Design review: an antibody Fv against a DUF1805 domain-containing protein from Archaea

The surface covered by this binder is made of helix faces and the loops beside them. It is rich in lysine and arginine, with a few greasy side chains and one exposed glutamate among them. The target is a DUF1805 domain-containing protein from Archaea, and the sequence used may be one domain of it. The binder is an antibody Fv, a heavy chain (H:) paired with a light chain (L:). Nothing here was measured in a laboratory: the structures are computed, and each effect was judged from the same kind of prediction.

Target sequence: MQIEMIGIQGKKALGVVIELGKAPIVLIRADLGFIMCGFLDISVANNIGETCAKVRGVASLDEILEKKVVEVSEEAMKLGVRQGMSGKEALLRMFR

Starting binder sequence: VH: QVQLVQSGAEVKKPGSSVKVSCKASGYTFTDYYIHWVRQAPGQGLEWIGWISPAVGATEYNEKFKGKATITADESTNTAYMELSSLRSEDTAVYYCAREDPEQFFDYWGQGTLVTVSS VL: DIQMTQSPSTLSASVGDRVTITCRSSQSAGDGNNNNWLEWYQQKPGKAPKLLIYKASNLASGVPARFSGSGSGTEFTLTISSLQPDDFATYYCFQLLDGQPTFGQGTKVEVK

The predicted pose of the binder on its target:
Amino acid sequence: MQIEMIGIQGKKALGVVIELGKAPIVLIRADLGFIMCGFLDISVANNIGETCAKVRGVASLDEILEKKVVEVSEEAMKLGVRQGMSGKEALLRMFR
Amino acid sequence: QVQLVQSGAEVKKPGSSVKVSCKASGYTFTDYYIHWVRQAPGQGLEWIGWISPAVGATEYNEKFKGKATITADESTNTAYMELSSLRSEDTAVYYCAREDPEQFFDYWGQGTLVTVSS
Amino acid sequence: DIQMTQSPSTLSASVGDRVTITCRSSQSAGDGNNNNWLEWYQQKPGKAPKLLIYKASNLASGVPARFSGSGSGTEFTLTISSLQPDDFATYYCFQLLDGQPTFGQGTKVEVK
Repeated sequence: MQIEMIGIQGKKALGVVIELGKAPIVLIRADLGFIMCGFLDISVANNIGETCAKVRGVASLDEILEKKVVEVSEEAMKLGVRQGMSGKEALLRMFR
Repeated sequence: QVQLVQSGAEVKKPGSSVKVSCKASGYTFTDYYIHWVRQAPGQGLEWIGWISPAVGATEYNEKFKGKATITADESTNTAYMELSSLRSEDTAVYYCAREDPEQFFDYWGQGTLVTVSS
Repeated sequence: DIQMTQSPSTLSASVGDRVTITCRSSQSAGDGNNNNWLEWYQQKPGKAPKLLIYKASNLASGVPARFSGSGSGTEFTLTISSLQPDDFATYYCFQLLDGQPTFGQGTKVEVK
């Protein structure tokens, strides 16, 4: 399990990697929301009002920042997060 | 009343630089991103990049990386765009625009004409 | 990258005419939640663009009801039901899906 603070353009986010059996859980939490690997269920997130976005095919914190967002929760759309952004671009919109 | 007021027209020589300002009023400056968009004479609109005034974070259209530098000053509610190594093809009107998450570019500056004479 | 193509490039019209402008995107502007992230802007000579339509069909505040937007996926339409003198301008479609804002080439509506 890895837990670290990630610096992005002068802001701090919490990065988490949890090893599972086949693929890790990879997540980065900013002030207002988080981006997560393909284990994230956006329909569940929308039902409880979470601010989040999904990036698939990632096994590390660097990959989640580099690869494209494939799904976005309704609350994250209100922050201007959109499908097709990099995880980094999406995360930058989630700071206070 | 939301307003974005840009600096006046500039005439520049090739190889020089220019810094265009965009002063915001009527809203909380740090709550909204500012984008820059250009329009060459007789041409359409082309996106340059954005800045988050609260964070200082930026992203650029790949075409403008190394050409444009976007900054913001919270103390004066002003965004800036600097264009370096000017060439005649940089002649255009440059707009700033505020990003609303729902409606996107809901307010625009009046535009700044930058003319680069060859 | 996304390519946005408007047609026609120029049209001549008279006051009272119904005007239709189309916009084709090389990639879908629709997301998985039935949103179409496509906008229409109006621009008059020497002035900044003005938002008319957002999310394909929603009228921006203060925009006259004669303007309407429709379409989904890759093809969108701006309609002016009865052209007024104030409507002679250039119109741009605009897409913001995939993280990079992209404008169409524009359609100039001019007096006949």

Residues are numbered sequentially along each chain, not by an antibody scheme. Names without a prefix belong to the target.

In the starting model, the heavy chain covered Gln9, Lys11, Lys78, Glu89, Leu92 and Arg93, and shared Arg82 with the light chain. The light chain also reached Lys68 and Met77. Each variant below was compared with the parent sequence, meaning the best design up to that point.

1. The first variant carried H:Y33K, in CDR-H1. In the parent sequence, H:Tyr33 lay against Arg93. The mutation was predicted to impair binding severely, and the parent sequence was kept. The model could not place the new lysine reliably, so there were no new contacts to read. A likely reason is charge: lysine puts a positive group where the target already has one, and gives up the aromatic ring.

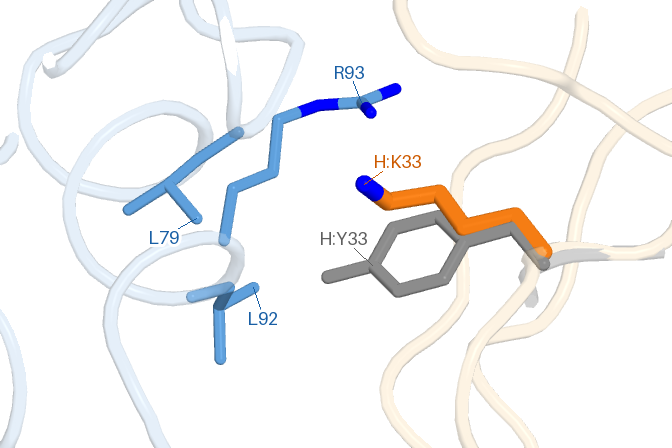
H:Y33K near target Leu79, Leu92 and Arg93, with the old side chain in gray, the new one in orange and the target in blue, laid onto the earlier design's pose. These views use one predicted model apiece and draw its polar contacts as dashes; a bond that most other predictions lack is treated as absent in the text.

2. Next came H:E99T, in CDR-H3. H:Glu99 had formed salt bridges with Arg82 and Arg93. With threonine there, the modelled interaction became far weaker, and the parent sequence stayed as it was. No dependable placement came out for the variant. Threonine is uncharged, so the loss of a negative group facing two arginines probably explains much of the drop.

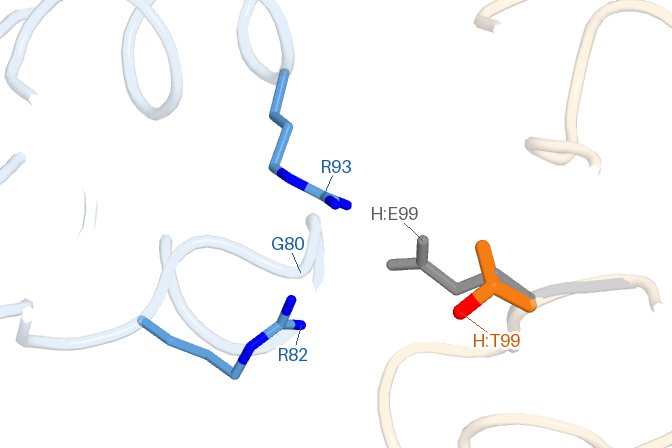
H:E99T near target Gly80, Arg82 and Arg93, laid onto the earlier design's pose.

3. The mutation L:W37I changed a CDR-L1 residue whose broad ring system had rested on Met77. This variant underperformed the parent sequence in silico by a wide margin and was not carried forward. Its interface was not predicted with confidence. Isoleucine is also hydrophobic, so greasiness alone seems not to be enough; the size and aromatic character of tryptophan may be what counted.

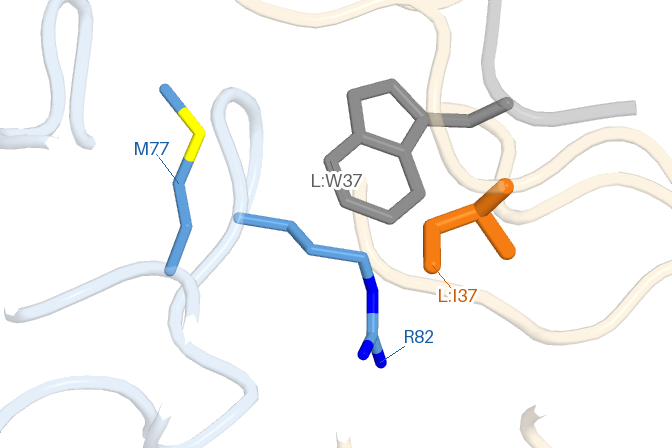
L:W37I near target Met77 and Arg82, laid onto the earlier design's pose.

4. In CDR-L3, L:D98E exchanged one acid for another. L:Asp98 had made a salt bridge with Lys68. Computed binding went down sharply, and aspartate was retained. The model gave no trustworthy position for the glutamate. Since the charge was the same, the extra length of the side chain is the likeliest culprit, though no contacts were available to confirm it.

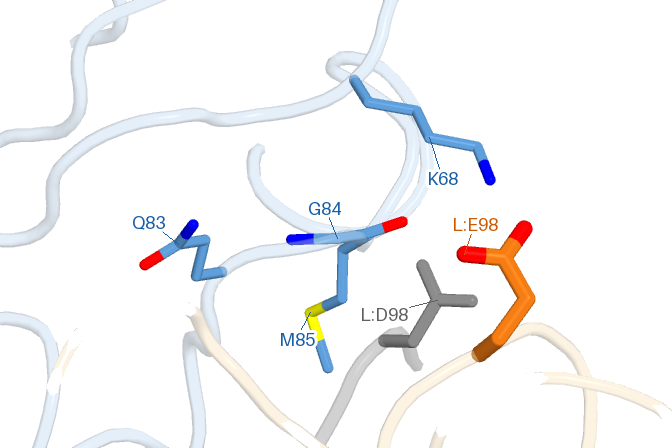
L:D98E near target Lys68, Gln83, Gly84 and Met85.

5. Two mutations were made together, H:A57N/L:G99E. H:Ala57, in CDR-H2, had sat on Leu92, while L:Gly99, in CDR-L3, had only grazed Gly84 and Met85. The pair was expected to reduce affinity greatly, so neither mutation was adopted. Neither new side chain could be located with confidence. Asparagine brings polarity next to a leucine, and glutamate brings bulk and charge where there had been no side chain. Either could have done the harm, and this variant cannot separate them.

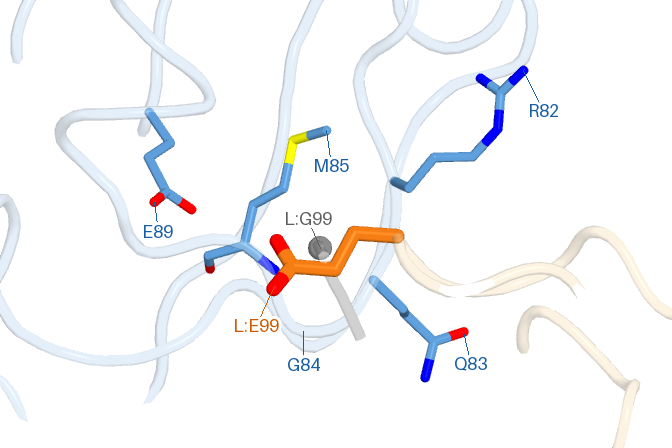
L:G99E near target Arg82, Gln83, Gly84, Met85 and Glu89.

6. H:P101I altered CDR-H3 at a proline that had packed against Lys78. The variant fell far behind the parent sequence in predicted binding, and the proline remained. Again, the new interface was too uncertain to interpret. Both residues are nonpolar, so lost hydrophobicity is a poor explanation. Proline restricts the backbone more than isoleucine does, and a change in loop shape is one possibility.

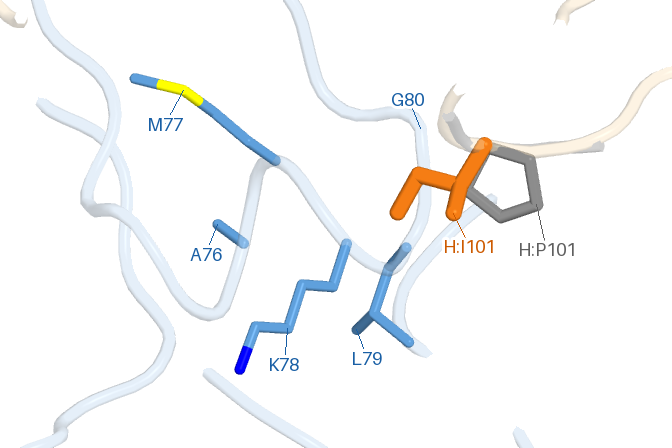
H:P101I near target Ala76, Met77, Lys78, Leu79 and Gly80, laid onto the earlier design's pose.

7. H:Y33F returned to the CDR-H1 position that contacted Arg93, this time removing only the tyrosine's hydroxyl. The variant outperformed the parent sequence in silico, and H:Phe33 was carried forward. The new ring still lay on Arg93. Nearby, H:Trp50 gained contact with Glu89, and H:Val55 with Gln9 and Leu92. The backbone hydrogen bond from H:Thr58 to Gln9 was lost, and H:Glu59 no longer sat close to the like-charged Glu89. It seems the ring mattered here and the hydroxyl was dispensable.

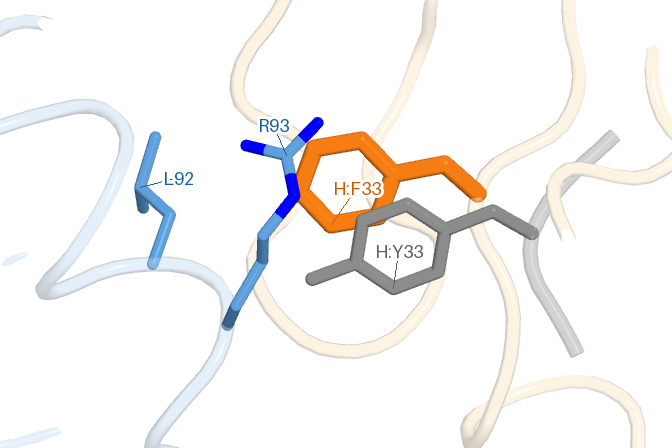
H:Y33F near target Leu92 and Arg93.

8. The variant L:L96Y changed a CDR-L3 residue that had served Arg82 in two ways, with a hydrogen bond from its backbone and packing from its side chain. Binding was predicted to be much weaker, so leucine was kept. No reliable arrangement emerged for the tyrosine. Its greater bulk may not have fitted a spot where the backbone also had to stay close to the target.

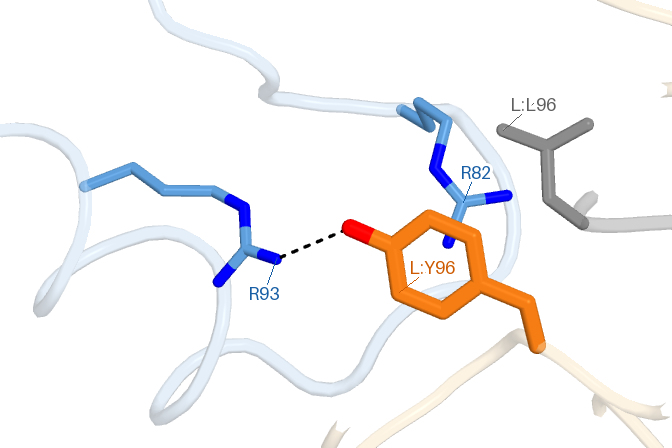
L:L96Y near target Arg82 and Arg93.

9. H:A57V enlarged the small CDR-H2 side chain resting on Leu92. The mutation was predicted to improve binding, and H:Val57 joined the parent sequence. Valine touched both Leu92 and Gln9. H:Val55 gained contact with Arg96, and the backbone hydrogen bond from H:Thr58 to Gln9 returned. In exchange, H:Trp50 lost its packing on Glu89 and Leu92, and H:Glu59 again sat near Glu89. A modest gain in nonpolar surface facing Leu92 is a reasonable explanation.

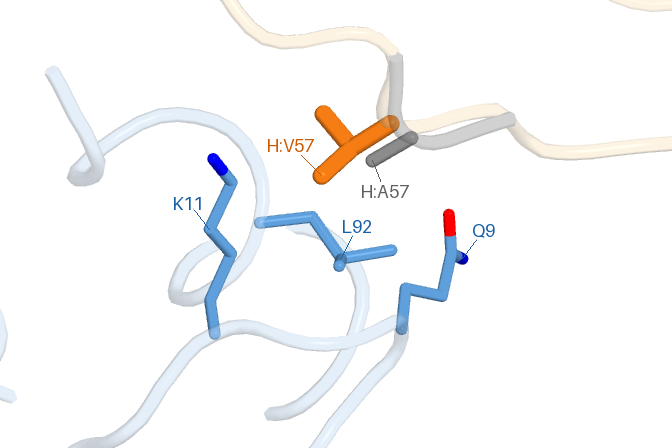
H:A57V near target Gln9, Lys11 and Leu92, with the old binder laid onto the new pose.

10. H:V55D, also in CDR-H2, replaced a valine in contact with Lys11, Phe95 and Arg96. The modelled interaction weakened drastically, and the valine stayed. The aspartate had no confidently predicted contacts. An acid might look attractive beside a lysine and an arginine, but any such benefit evidently did not make up for the change. Loss of nonpolar contact with Phe95 is the probable cost.

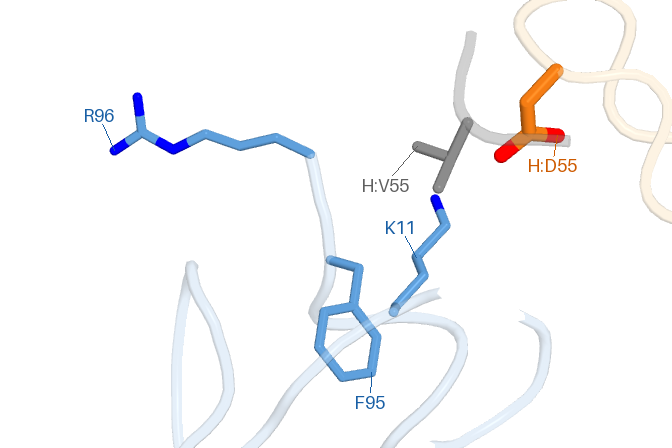
H:V55D near target Lys11, Phe95 and Arg96.

11. Another pair followed, H:W50Y/L:D98T. H:Trp50, in CDR-H2, had hydrogen-bonded to Glu89 and packed on Arg93; L:Asp98 had held its salt bridge with Lys68. Together the mutations were predicted to impair binding badly, and both were dropped. The model did not settle on a pose for either replacement. Threonine cannot keep the charge pairing with Lys68, and tyrosine is smaller than tryptophan, but the share of each in the loss is unknown.

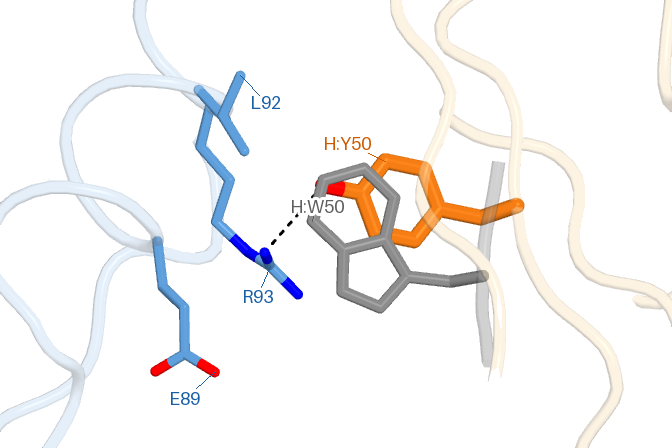
H:W50Y near target Glu89, Leu92 and Arg93.

12. L:N35Y placed an aromatic residue in CDR-L1, where asparagine had made only slight contact with Met77. Computed binding went up, and L:Tyr35 was carried forward. The tyrosine itself did little in the model, just brushing Gln83. Elsewhere, H:Trp50 packed on Leu92 and the backbone of H:Asp100 hydrogen-bonded to Arg82, while L:Leu97 lost its contact with Gln83. These shifts do not clearly account for the improvement.

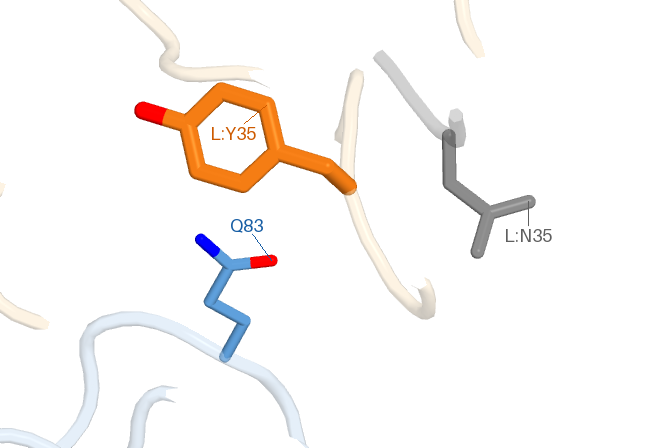
L:N35Y near target Gln83, with the old binder laid onto the new pose.

13. H:V57L tested a larger nonpolar side chain at the CDR-H2 position, where valine covered Gln9 and Leu92. This variant underperformed the parent sequence, a plain loss though not among the largest, and valine was retained. Leucine actually touched more of the target, adding Lys11 and Phe95 to the original two residues. More contact was therefore not better in the prediction; the extra bulk may have fitted less comfortably.

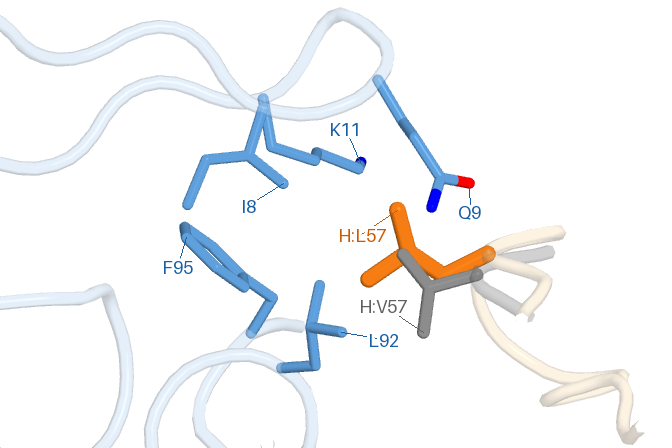
H:V57L near target Ile8, Gln9, Lys11, Leu92 and Phe95.

14. L:G32S/L:L97F combined a CDR-L1 and a CDR-L3 mutation. The backbone of L:Gly32 had hydrogen-bonded to Gln83, whereas L:Leu97 had no lasting contact with the target. The pair was expected to enhance affinity strongly, and both mutations entered the parent sequence. In the new model, L:Ser32 merely skimmed Gln83, and L:Phe97 lightly touched Gln83 and Gly84. The backbone of L:Leu96 regained its hydrogen bond to Arg82, but H:Glu99 lost its salt bridge with that arginine, and the backbones of H:Asp100 and H:Pro101 lost their hydrogen bonds to it. The contacts do not explain so large a gain, nor show which mutation produced it.

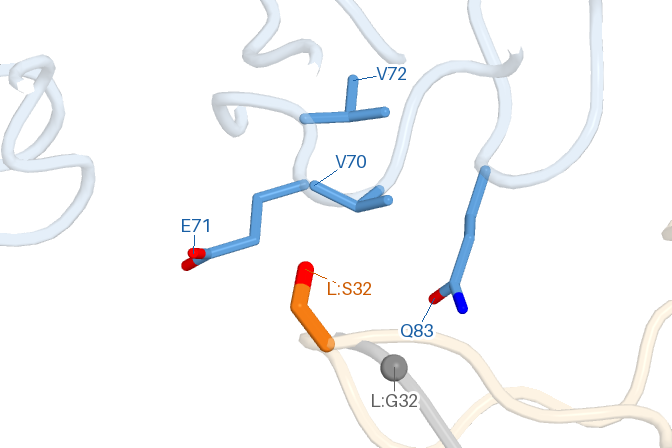
L:G32S near target Val70, Glu71, Val72 and Gln83.

15. H:V57Q/L:S32N revisited two positions at once. H:Val57 had packed on Gln9 and Leu92, and L:Ser32 had made faint contact with Gln83. The result was a steep fall in predicted binding, and neither mutation was kept. The model nonetheless showed plenty of polar contact. H:Gln57 hydrogen-bonded to Gln9 while still packing on it and Leu92. L:Asn32 packed on Glu71, its side chain hydrogen-bonded to the backbone of Val72, and its own backbone to Gln83. H:Glu99 also regained its salt bridge with Arg82. Against this, H:Val55 lost Phe95 and Arg96, and the H:Thr58 backbone lost its hydrogen bond to Gln9. Polar glutamine beside Leu92 may have contributed, but the two mutations cannot be told apart.

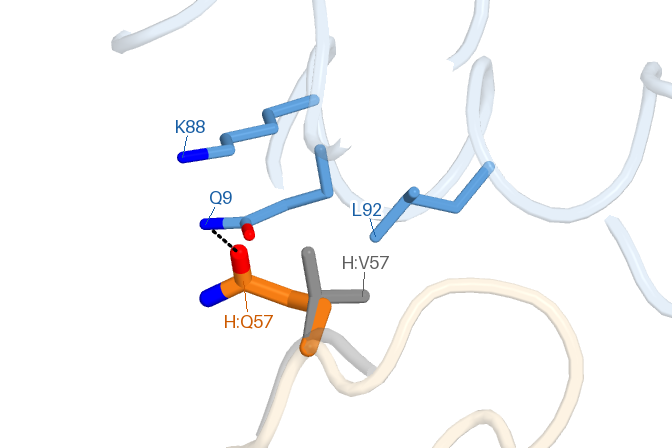
H:V57Q near target Gln9, Lys88 and Leu92, with the old binder laid onto the new pose.

16. H:W50F examined the CDR-H2 tryptophan on its own. H:Trp50 had both hydrogen-bonded to Glu89 and packed on it. With phenylalanine, predicted affinity dropped heavily, and tryptophan stayed. The new ring packed on Glu89 and Leu92, and H:Glu59 even formed a salt bridge with Lys88. However, the hydrogen bond to Glu89 was gone, as were the H:Val55 contact with Arg96 and the H:Thr58 backbone hydrogen bond to Gln9. Phenylalanine has no polar group in its side chain with which to replace the lost bond, which probably mattered.

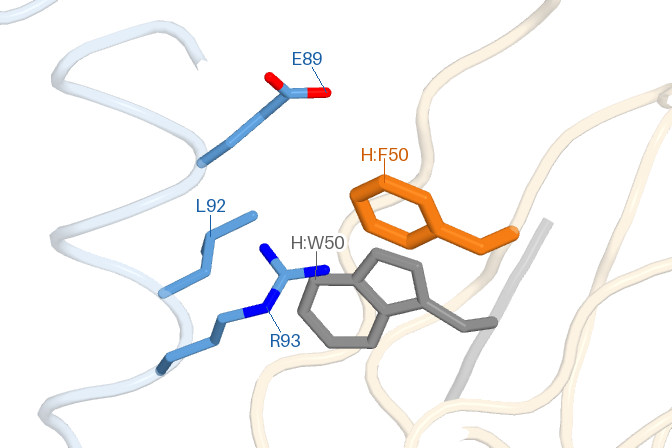
H:W50F near target Glu89, Leu92 and Arg93.

17. H:T58H changed a CDR-H2 residue that had bonded to Gln9 through both its backbone and its side chain. Computed binding was essentially unchanged, and the parent sequence kept threonine. Histidine preserved both hydrogen bonds and added packing on Gln9. Meanwhile, H:Val57 lost its contact with Gln9, and H:Glu59 moved out of the like-charge approach to Glu89. Retaining the hydrogen bonds may explain why so little changed.

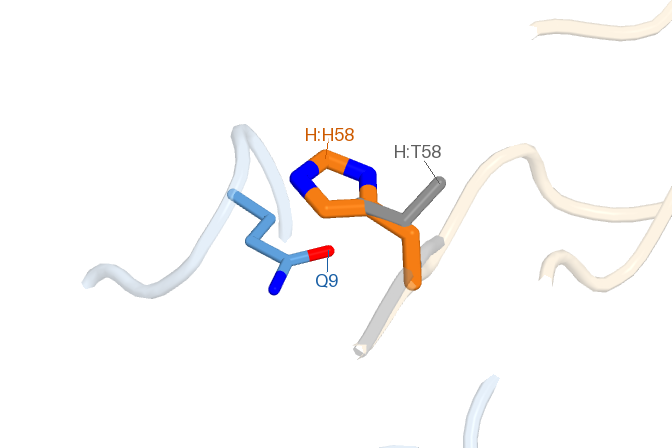
H:T58H near target Gln9.

The best design overall was the parent sequence as it stood after trial 14, carrying H:Y33F, H:A57V, L:N35Y, L:G32S and L:L97F. It was predicted to bind far better than the starting design, with a confidently modelled interface. Whether it binds in reality is unknown.

Final binder sequence: VH: QVQLVQSGAEVKKPGSSVKVSCKASGYTFTDYFIHWVRQAPGQGLEWIGWISPAVGVTEYNEKFKGKATITADESTNTAYMELSSLRSEDTAVYYCAREDPEQFFDYWGQGTLVTVSS VL: DIQMTQSPSTLSASVGDRVTITCRSSQSAGDSNNYNWLEWYQQKPGKAPKLLIYKASNLASGVPARFSGSGSGTEFTLTISSLQPDDFATYYCFQLFDGQPTFGQGTKVEVK

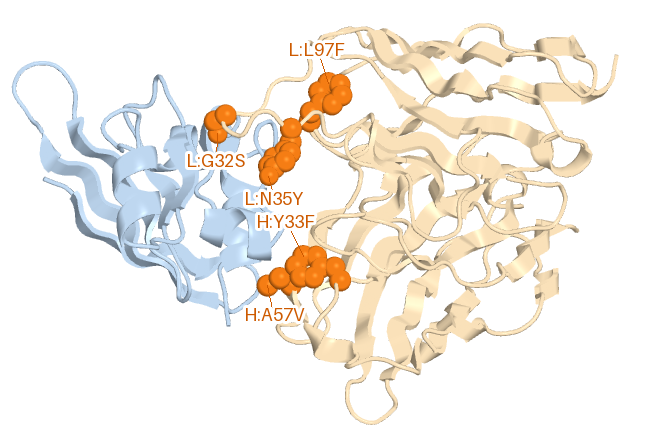
The whole final complex, with the target in pale blue, the binder in pale orange and the side chains that differ from the start shown as orange spheres.

What this target wants from a binder, as far as the predictions go, is a few well-placed acids among snug nonpolar and aromatic side chains. Over Arg93, they favor an aromatic residue at H:33, with phenylalanine ahead of tyrosine and lysine to be avoided. At H:50 they favor tryptophan, which both packs on Glu89 and hydrogen-bonds to it; phenylalanine alone was much worse, and tyrosine failed only in company with another mutation.

Beside Leu92, H:57 suits a mid-sized nonpolar side chain: valine was preferred to alanine and leucine. Asparagine and glutamine appeared there only in losing pairs, so the case against polar residues is suggestive. H:55 should stay nonpolar near Phe95, since aspartate did badly despite the neighboring positive charges. H:58 tolerated threonine or histidine, both of which kept the hydrogen bonds to Gln9.

Acids are favored where they meet a basic partner: glutamate at H:99 for Arg93, and aspartate at L:98 for Lys68, where the longer glutamate was much worse. The predictions also favor keeping proline at H:101 by Lys78, tryptophan at L:37 by Met77 and Arg82, and leucine at L:96 by Arg82. Glycine at L:99, whose backbone bonds to that of Gly84, is best left alone, although its only replacement was tested as part of a pair.

Tyrosine at L:35 was favored for reasons the contacts leave open. Serine at L:32 and phenylalanine at L:97 were favored together, and their separate effects remain unknown. The broader caution is that extra contacts or hydrogen bonds did not guarantee a better prediction: leucine and glutamine at H:57 both gained some, and both variants lost ground.